Q: The target is a putative pterin-4-alpha-carbinolamine dehydratase from bacteria, and the binder is a nanobody, with each chain numbered sequentially from its first residue.
Target sequence: MTTADELRARHCTPQTQALPEARVAALLALLDGWQREGKAIVRTFSFPYYAATLGFVNRIAPMIHEQDHHPELTVTYNRCTVRYWTHSVDGGQGGLSENDFICAARIDALYREAL
Starting nanobody: QVQLVESGGGLVQAGGSLRLSCTASGYDSNFGIMAWYRQAPGKERELVAAITFKGIAAYADSVKGRFTISRDNTKNTVSLQMDSLKPEDTAVYYCNANTGEDIGSAGEEFWGQGTQVTVSS

Backbone model:
């Protein structure tokens, strides 16, 4: 079975075709805490205070840079919301690609390691 | 030529059950994922349930706990057991299959003709 560990081990590559809805649903079933929101997947991570919240942003930043696939981040005192989608798929209309799920799985692992 | 043929639709009273079946022909391998979608009059088609070749299932929130998707890889058949049916489950149900072998692969997508499910109160 494909697992979150197998997803996490993959690397982002250029994508031109959005995943079918059935595939998105199956990938979301593998990831705990991520939800579909329009053309994106979203998870909010909670922390006890601002320094911990910024620490999480700093912890995930190298992975984001290495994968060259960038989320939208919303940072508050005690929360970081990570929103992923892929601009380039479906002729620029955007949607979800494998890259979004690879990066979601990697962020989940980085979060677990910091605990 | 890939063909997906649905069966098992019909009229049922609220609280009742139906089992949909879909058999794929014209494809010499297994589909990476098979799914059921539905479309009610005047609404957009929506995913109901999906199941990968390896058995990972996903469900729409509106059907969790009531519907069960399963597949028989030796027959290229996907089934949807629908229990505790509600009038809002009334729709045309479409079988869907995709050739992608990897969970992240887009692959090639195929659709059935649809089967009507009507749940009366």
């Amino acid at each position: 079975m494909t697992t979150a560990d197998e997803l996490r081990a993959r690397h982002c590559t250029p994508q031109t075709q959005a995943l079918p809805e059935a595939r998105v649903a199956a990938l979301l079933a593998l990831l705990d805490g991520w939800q579909r929101e329009g053309k994106a997947i979203v998870r909010t991570f909670s922390f006890p205070y601002y320094a911990a919240t910024l620490g999480f942003v700093n912890r995930i930043a190298p992975m984001i840079h290495e994968q060259d696939h960038h989320p939208e981040l919303t940072v508050t005192y005690n929360r970081c919301t990570v929103r992923y989608w892929t601009h380039s798929v479906d002729g620029g209309q955007g949607g979800l690609s494998e890259n979004d799920f690879i990066c979601a799985a990697r962020i989940d692992a980085l979060y677990r390691e910091a605990l | 030529q890939v063909q997906l043929v649905e069966s098992g639709g019909g009229l049922v009273q609220a609280g009742g059950s139906l089992r949909l079946s879909c058999t794929a022909s014209g494809y010499d391998s297994n589909f990476g994922i098979m799914a059921w979608y539905r479309q009610a009059p005047g609404k957009e088609r929506e995913l109901v349930a999906a199941i990968t070749f390896k058995g990972i299932a996903a469900y729409a929130d509106s059907v969790k706990g009531r519907f069960t998707i399963s597949r028989d890889n030796t027959k290229n058949t996907v089934s949807l057991q629908m229990d505790s049916l509600k009038p809002e489950d009334t729709a045309v149900y479409y079988c869907n299959a995709n050739t992608g072998e990897d969970i992240g692969s887009a692959g090639e997508e195929f659709w059935g003709q649809g089967t009507q499910v009507t749940v009366s109160s």

A: Every structure and every verdict on binding discussed here comes from computation; none has been measured at the bench.

Q: Begin with A35L, in CDR1. If it isn't too much trouble, could you let me know whether that replacement is likely to hurt the interaction with the target?

A: Yes, it likely hurts it; the variant is predicted to bind worse, so the starting design remains the incumbent. The binder's A35 sits at the edge of the interface, only just reaching the target's A22. With leucine there, the model doesn't settle on a reliable placement, so there are no new contacts to compare. One possible reason is size: leucine is much bulkier than alanine and may crowd its surroundings.

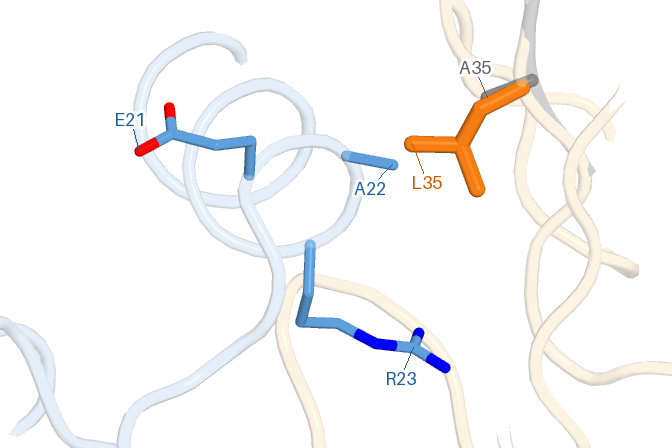
Close-up of A35L, with the variant laid onto the earlier design's pose: the old side chain is gray, the new one orange, and target residues E21, A22 and R23 are blue. Throughout, dashed lines are the polar contacts of just the one model drawn; some don't hold up in repeat predictions, and the text doesn't count them.

Q: The next step makes two replacements in CDR3, G100L and D102E. Suppose someone swapped in both. Would that be an upgrade for binding?

A: No, a downgrade, by prediction, and the incumbent stays. In it, the backbone of G100 hydrogen-bonds to the target's R23. D102 does two jobs: its acidic side chain forms a salt bridge with the target's R10, and its backbone also bonds to R23. The variant yields no dependable pose, so the fate of these contacts is unknown. Glutamate keeps the negative charge but is longer, while leucine puts a bulky side chain where glycine had none. Either change could be disruptive, and this step can't separate them.

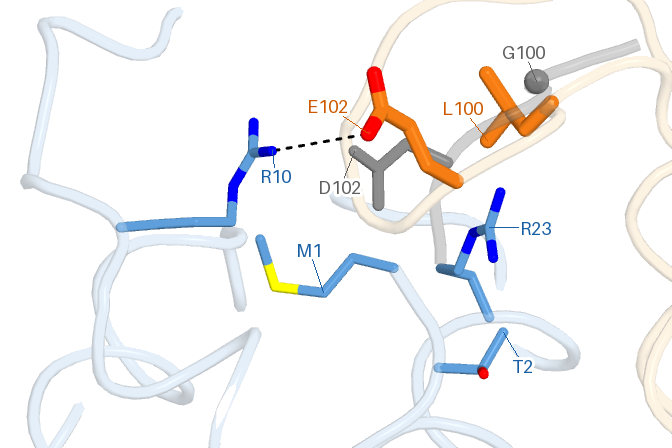
Close-up of G100L and D102E, with target residues M1, T2, R10 and R23.

Q: Now I103Y, also in CDR3. Does the I103Y variant lose affinity for the target?

A: Yes, affinity is predicted to be lost, and the incumbent is unchanged. I103 is a greasy side chain resting against the target's L27. Tyrosine is larger, aromatic and carries a polar hydroxyl, and the model can't place the variant with confidence. Perhaps the bigger ring doesn't fit where isoleucine did, though without a trustworthy pose that is only an inference.

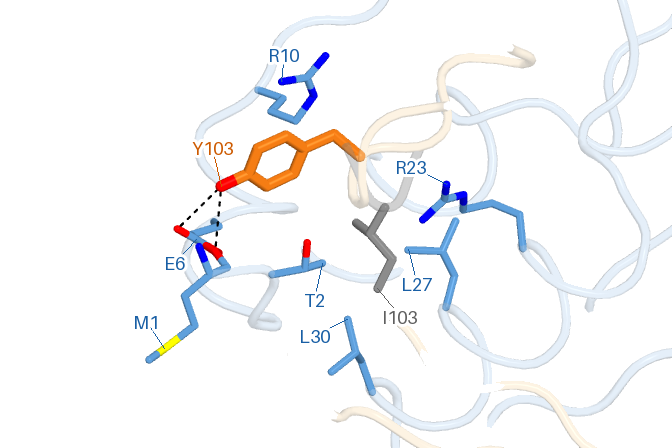
Close-up of I103Y, with target residues M1, T2, E6, R10, R23, L27 and L30.

Q: The next step pairs T52E in CDR2 with I103V in CDR3. Could you say whether the pair is likely to hurt the interaction?

A: No, it should actually help, and by a large margin in the predictions. The design with E52 and V103 becomes the incumbent. At 103, isoleucine met only the target's L27; the smaller valine is modelled against L7, R10, L27 and the carbon chain of E98. At 52, threonine lay at the fringe near A26, and glutamate is now loosely near R23. The framework residue L47 also picks up contact with the target's E21. The richer packing around V103 is a plausible contributor, but the two replacements arrived together, so neither can claim the gain.

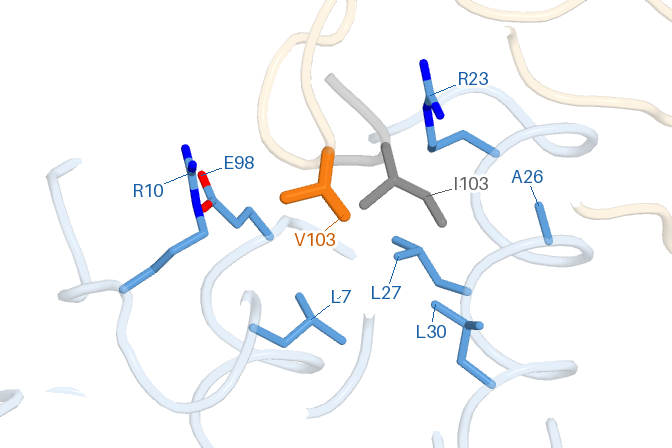
Close-up of I103V, with target residues L7, R10, R23, A26, L27, L30 and E98.

Q: On that incumbent, take A58S in CDR2. Suppose someone swapped it in. Would that be an upgrade?

A: No, a downgrade, according to the predictions, so A58 is kept. Alanine sits snugly against the target's A25, and serine in its place only grazes it. Nearby, I56 loses its contact with the target's L30. There are gains too: Y37 packs against E21, and the backbone of S105 hydrogen-bonds to R23. They don't appear to compensate. A likely reason is polarity, since serine's hydroxyl is less at home than a methyl group against an alanine.

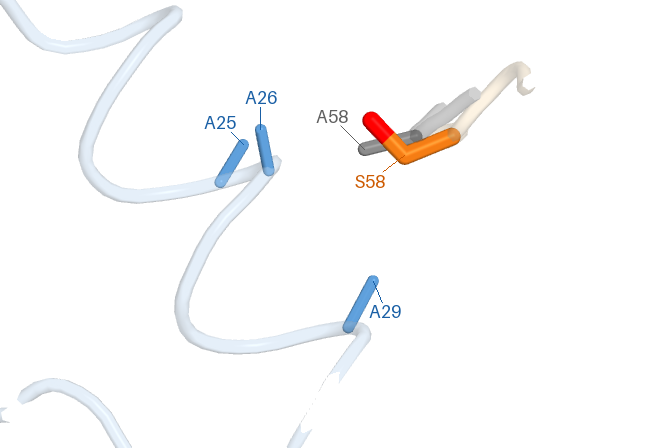
Close-up of A58S, with target residues A25, A26 and A29.

Q: Then D102M, in CDR3. Does the D102M variant lose affinity for the target?

A: No, it is predicted to gain affinity, and it becomes the incumbent. D102 had a salt bridge with the target's R10, but it also sat close to E98, which carries the same negative charge. Methionine gives up the salt bridge and instead lies against T3, A26, L27 and L30. The rest of the loop adjusts: the backbone of E101 now bonds to R23 in place of that of G100, and V103 trades L27 for E6. Y37 gains packing on E21 as L47 loses it. The inference is that a long, uncharged, greasy side chain suits this mostly hydrophobic patch better than an acid with a like charge nearby.

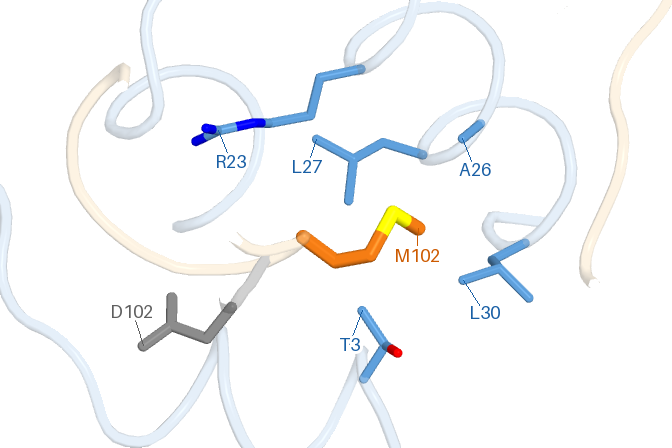
Close-up of D102M, with the old binder laid onto the new pose and target residues T3, R23, A26, L27 and L30.

Q: The next step combines A50G in CDR2 with G107A in CDR3. Are these replacements likely to hurt the interaction?

A: Yes, they likely hurt it badly, and the incumbent holds. A50 packs against the target's A22; glycine, with no side chain, keeps no steady contact with the target. At 107 little changes: glycine was only near Q17 and R23, and alanine is only near P20 and R23. In the same loop, the backbone of G104 loses its hydrogen bond to R23 while that of T99 gains one. The missing methyl group at 50 is a reasonable suspect, but the pair was tried together, so the blame can't be assigned.

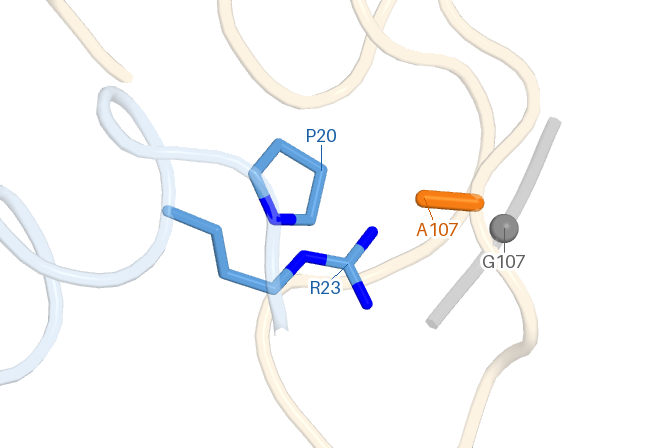
Close-up of G107A, with target residues P20 and R23.

Q: Now G104N, in CDR3. Would swapping it in be an upgrade for binding?

A: No, it is a predicted downgrade, and G104 stays. In the incumbent, the backbone of G104 hydrogen-bonds to both R23 and E98 of the target. With asparagine, both bonds disappear and the residue merely comes near R10. M102 also loses its contact with L30. I56 gains packing on A29, and the backbone of G100 bonds to R23, but the balance still looks unfavorable. Probably the added side chain keeps the backbone from sitting as it did with glycine.

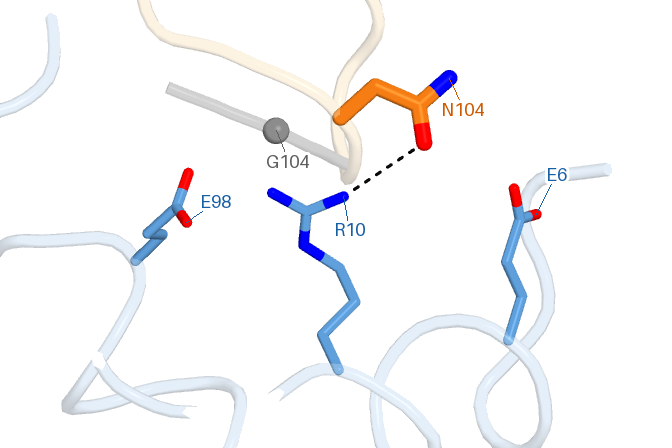
Close-up of G104N, with target residues E6, R10 and E98.

Q: The next step joins A35V in CDR1 to N98E at the start of CDR3. Does this variant lose affinity?

A: Yes, a large loss is predicted, and the incumbent is retained. Neither original residue does much at the interface: A35 just reaches the target's A22, and N98 is loosely near P20 and R23. The variant has no reliable pose, so the contacts can't explain the size of the drop. Valine is bulkier than alanine and glutamate adds a charge, but which of them matters remains open.

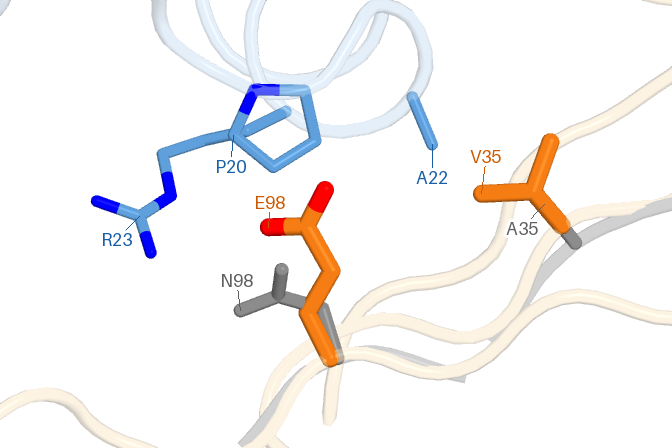
Close-up of A35V and N98E, with the variant laid onto the earlier design's pose and target residues P20, A22 and R23.

Q: Back to position 104, this time with G104K. Is it likely to hurt the interaction with the target?

A: Yes, it likely hurts it, so the incumbent keeps its glycine. As with asparagine, the backbone hydrogen bonds to R23 and E98 are gone. The lysine hovers near R10, R23 and E98 without a firm contact to any of them. I56 loses L30, while the backbone of V103 gains a bond to R10. Here too, a side chain of any size may disturb the close backbone approach, and lysine also brings positive charge near two arginines.

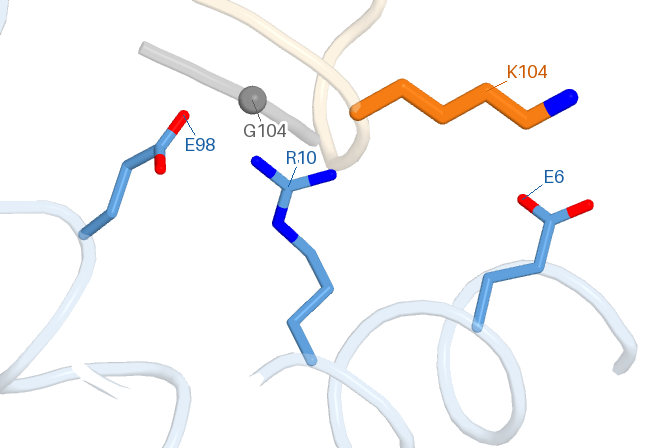
Close-up of G104K, with target residues E6, R10 and E98.

Q: Next door in CDR3 is E101R, which reverses the charge. Suppose someone swapped it in. Would that be an upgrade?

A: Yes, a predicted upgrade, and R101 joins the incumbent. The contacts don't show why. Before and after, the residue's listed contact is the same: its backbone hydrogen-bonds to the target's R23. That bond doesn't depend on the side chain, and no new partner appears for the arginine, so the cause is best left open.

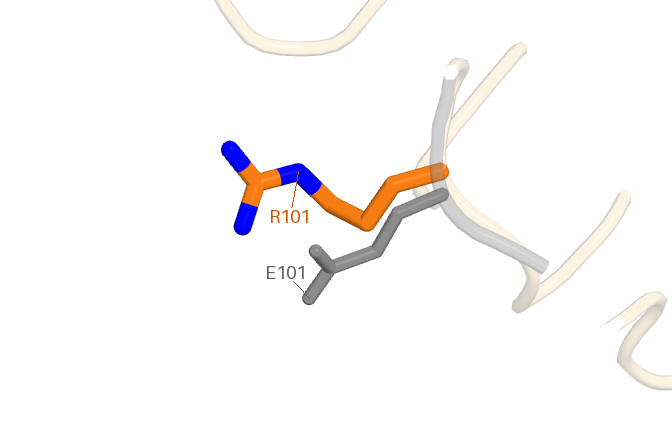
Close-up of E101R; no target residue is close enough to be drawn.

Q: With R101 in place, consider M102D, which puts the original aspartate back. Does the variant lose affinity for the target?

A: Yes, affinity is predicted to be lost, and M102 stays in the incumbent. Aspartate regains its salt bridge with the target's R10, but again lies near the like-charged E98. The methionine's packing on A26, L27 and L30 goes. So do the hydrogen bond from Y37's side chain to the backbone of A22, the backbone bond from R101 to R23, and V103's contact with E6. New contacts arise in CDR2, where E52 forms a salt bridge with R23, and K54 and I56 reach M1. The inference from before still fits: greasy contact is worth more here than one salt bridge beside a like charge.

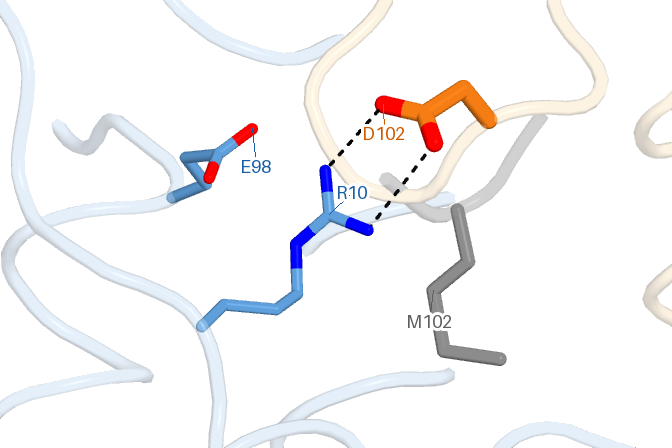
Close-up of M102D, with the old binder laid onto the new pose and target residues R10 and E98.

Q: The next step makes two CDR3 replacements, G100D and M102V. Are they likely to hurt the interaction?

A: Yes, and severely, by prediction; the incumbent stands. G100 is only near the target's R23, whereas M102 packs on A26, L27 and L30. No confident placement emerges for the variant. Valine is greasy but shorter than methionine, so it may reach less of that patch, and aspartate adds a charged side chain where there was none. This step alone can't say which replacement does the damage.

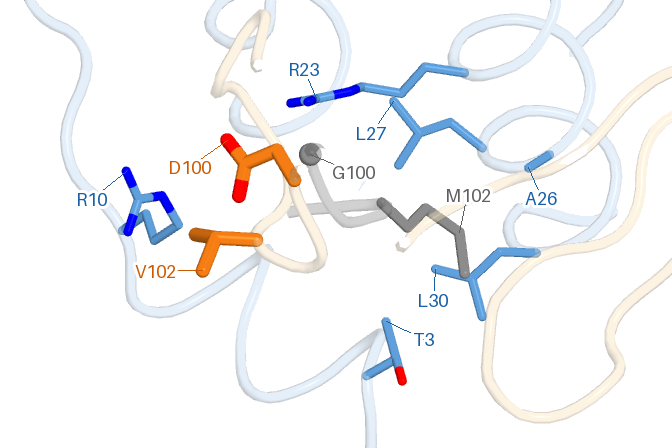
Close-up of G100D and M102V, with the variant laid onto the earlier design's pose and target residues T3, R10, R23, A26, L27 and L30.

Q: In CDR2, there is A57I. Would that be an upgrade for binding?

A: No, a large downgrade is predicted, and A57 remains. The residue itself hardly changes its contact, staying at the margin near the target's A29. The differences lie around it: M102 loses L30, and the backbones of G104 and S105 lose their hydrogen bonds to R23. K54 gains a salt bridge with E6, I56 packs on A26, and the backbone of G100 bonds to R23, yet the prediction still falls sharply. The bulk of isoleucine may push the neighboring parts out of place.

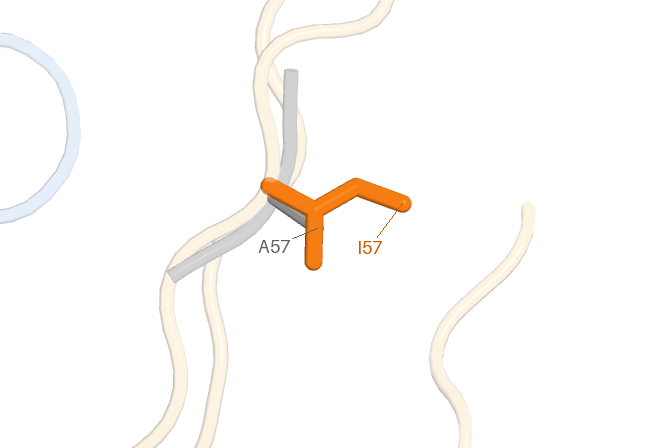
Close-up of A57I; no target residue is close enough to be drawn.

Q: Position 50 returns with A50T. Does the A50T variant lose affinity?

A: Yes, a large loss is predicted, and the incumbent keeps A50. That alanine packs on the target's A22, and with threonine the model finds no pose it can trust. Threonine is both larger and more polar than alanine, and either property could spoil a close fit against a small, greasy residue.

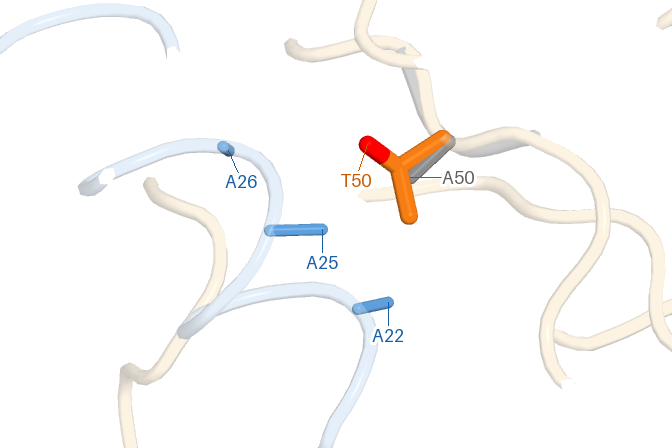
Close-up of A50T, with the variant laid onto the earlier design's pose and target residues A22, A25 and A26.

Q: Now I33K, in CDR1. Is it likely to hurt the interaction with the target?

A: Yes, it likely hurts it badly, so I33 is kept. The isoleucine packs on the target's A22 and R23. Lysine swaps a greasy side chain for a positively charged one, facing an alanine and an arginine of the same charge. That mismatch is a sensible explanation, although the variant has no dependable pose to confirm it.

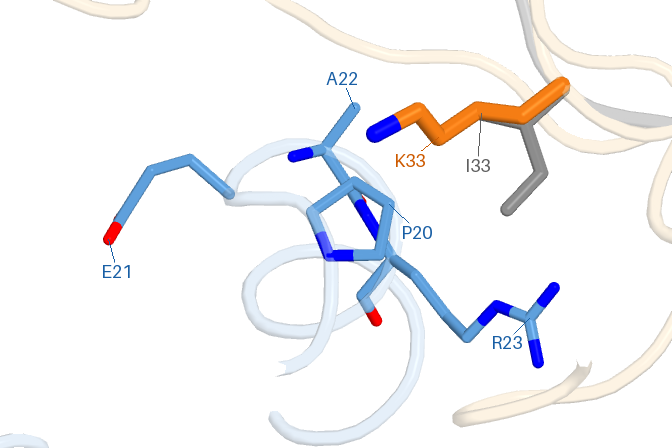
Close-up of I33K, with the variant laid onto the earlier design's pose and target residues P20, E21, A22 and R23.

Q: And G100D by itself, with M102 left alone. Would that be an upgrade?

A: No, a large downgrade by prediction, and the incumbent is unchanged. The backbone of D100 does gain a hydrogen bond to the target's R23, but the whole pose shifts. R101 loses its own backbone bond to R23, and M102 loses A26 and L30. So G100D is enough to cause a large predicted drop without M102V, whose own effect stays unknown. A side chain at this glycine probably disturbs how the loop settles.

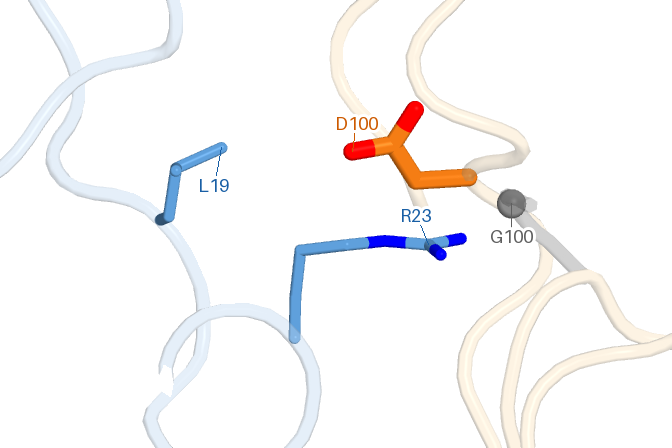
Close-up of G100D, with target residues L19 and R23.

Q: Which design is the overall best, then?

A: The incumbent with T52E, E101R, D102M and I103V, which is predicted to bind far better than the start.
Final nanobody: QVQLVESGGGLVQAGGSLRLSCTASGYDSNFGIMAWYRQAPGKERELVAAIEFKGIAAYADSVKGRFTISRDNTKNTVSLQMDSLKPEDTAVYYCNANTGRMVGSAGEEFWGQGTQVTVSS

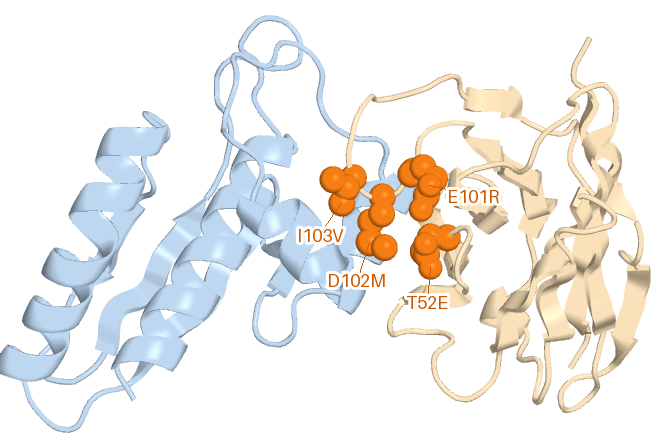
The whole final complex, with the target in pale blue, the binder in pale orange, and the side chains that differ from the start as orange spheres.

Q: What does this target want from a binder?

A: The predictions favor a close, mostly greasy fit against the helix residues A22, A25, A26, L27 and L30, with backbone hydrogen bonds to R23 alongside. Small alanines suit positions 50 and 58, and position 33 wants a greasy side chain, not a positive charge. Position 57 also favors alanine over bulky isoleucine, despite touching little itself. At 102, a long greasy methionine is preferred to aspartate, in two separate comparisons. Valine at 103 came with the largest predicted gain, though T52E shares the credit; tyrosine did poorly there. Glycine is favored at 104, where both larger replacements lost the backbone bonds, and at 100, where aspartate alone was costly. Arginine at 101 is favored over glutamate for reasons the contacts don't reveal.

What to avoid is bulk or polarity against the alanines, acid beside E98, and side chains on the CDR3 glycines that help the loop lie close. A new salt bridge or hydrogen bond is no guarantee either: several variants gained one and were still predicted to bind worse, having lost contacts elsewhere.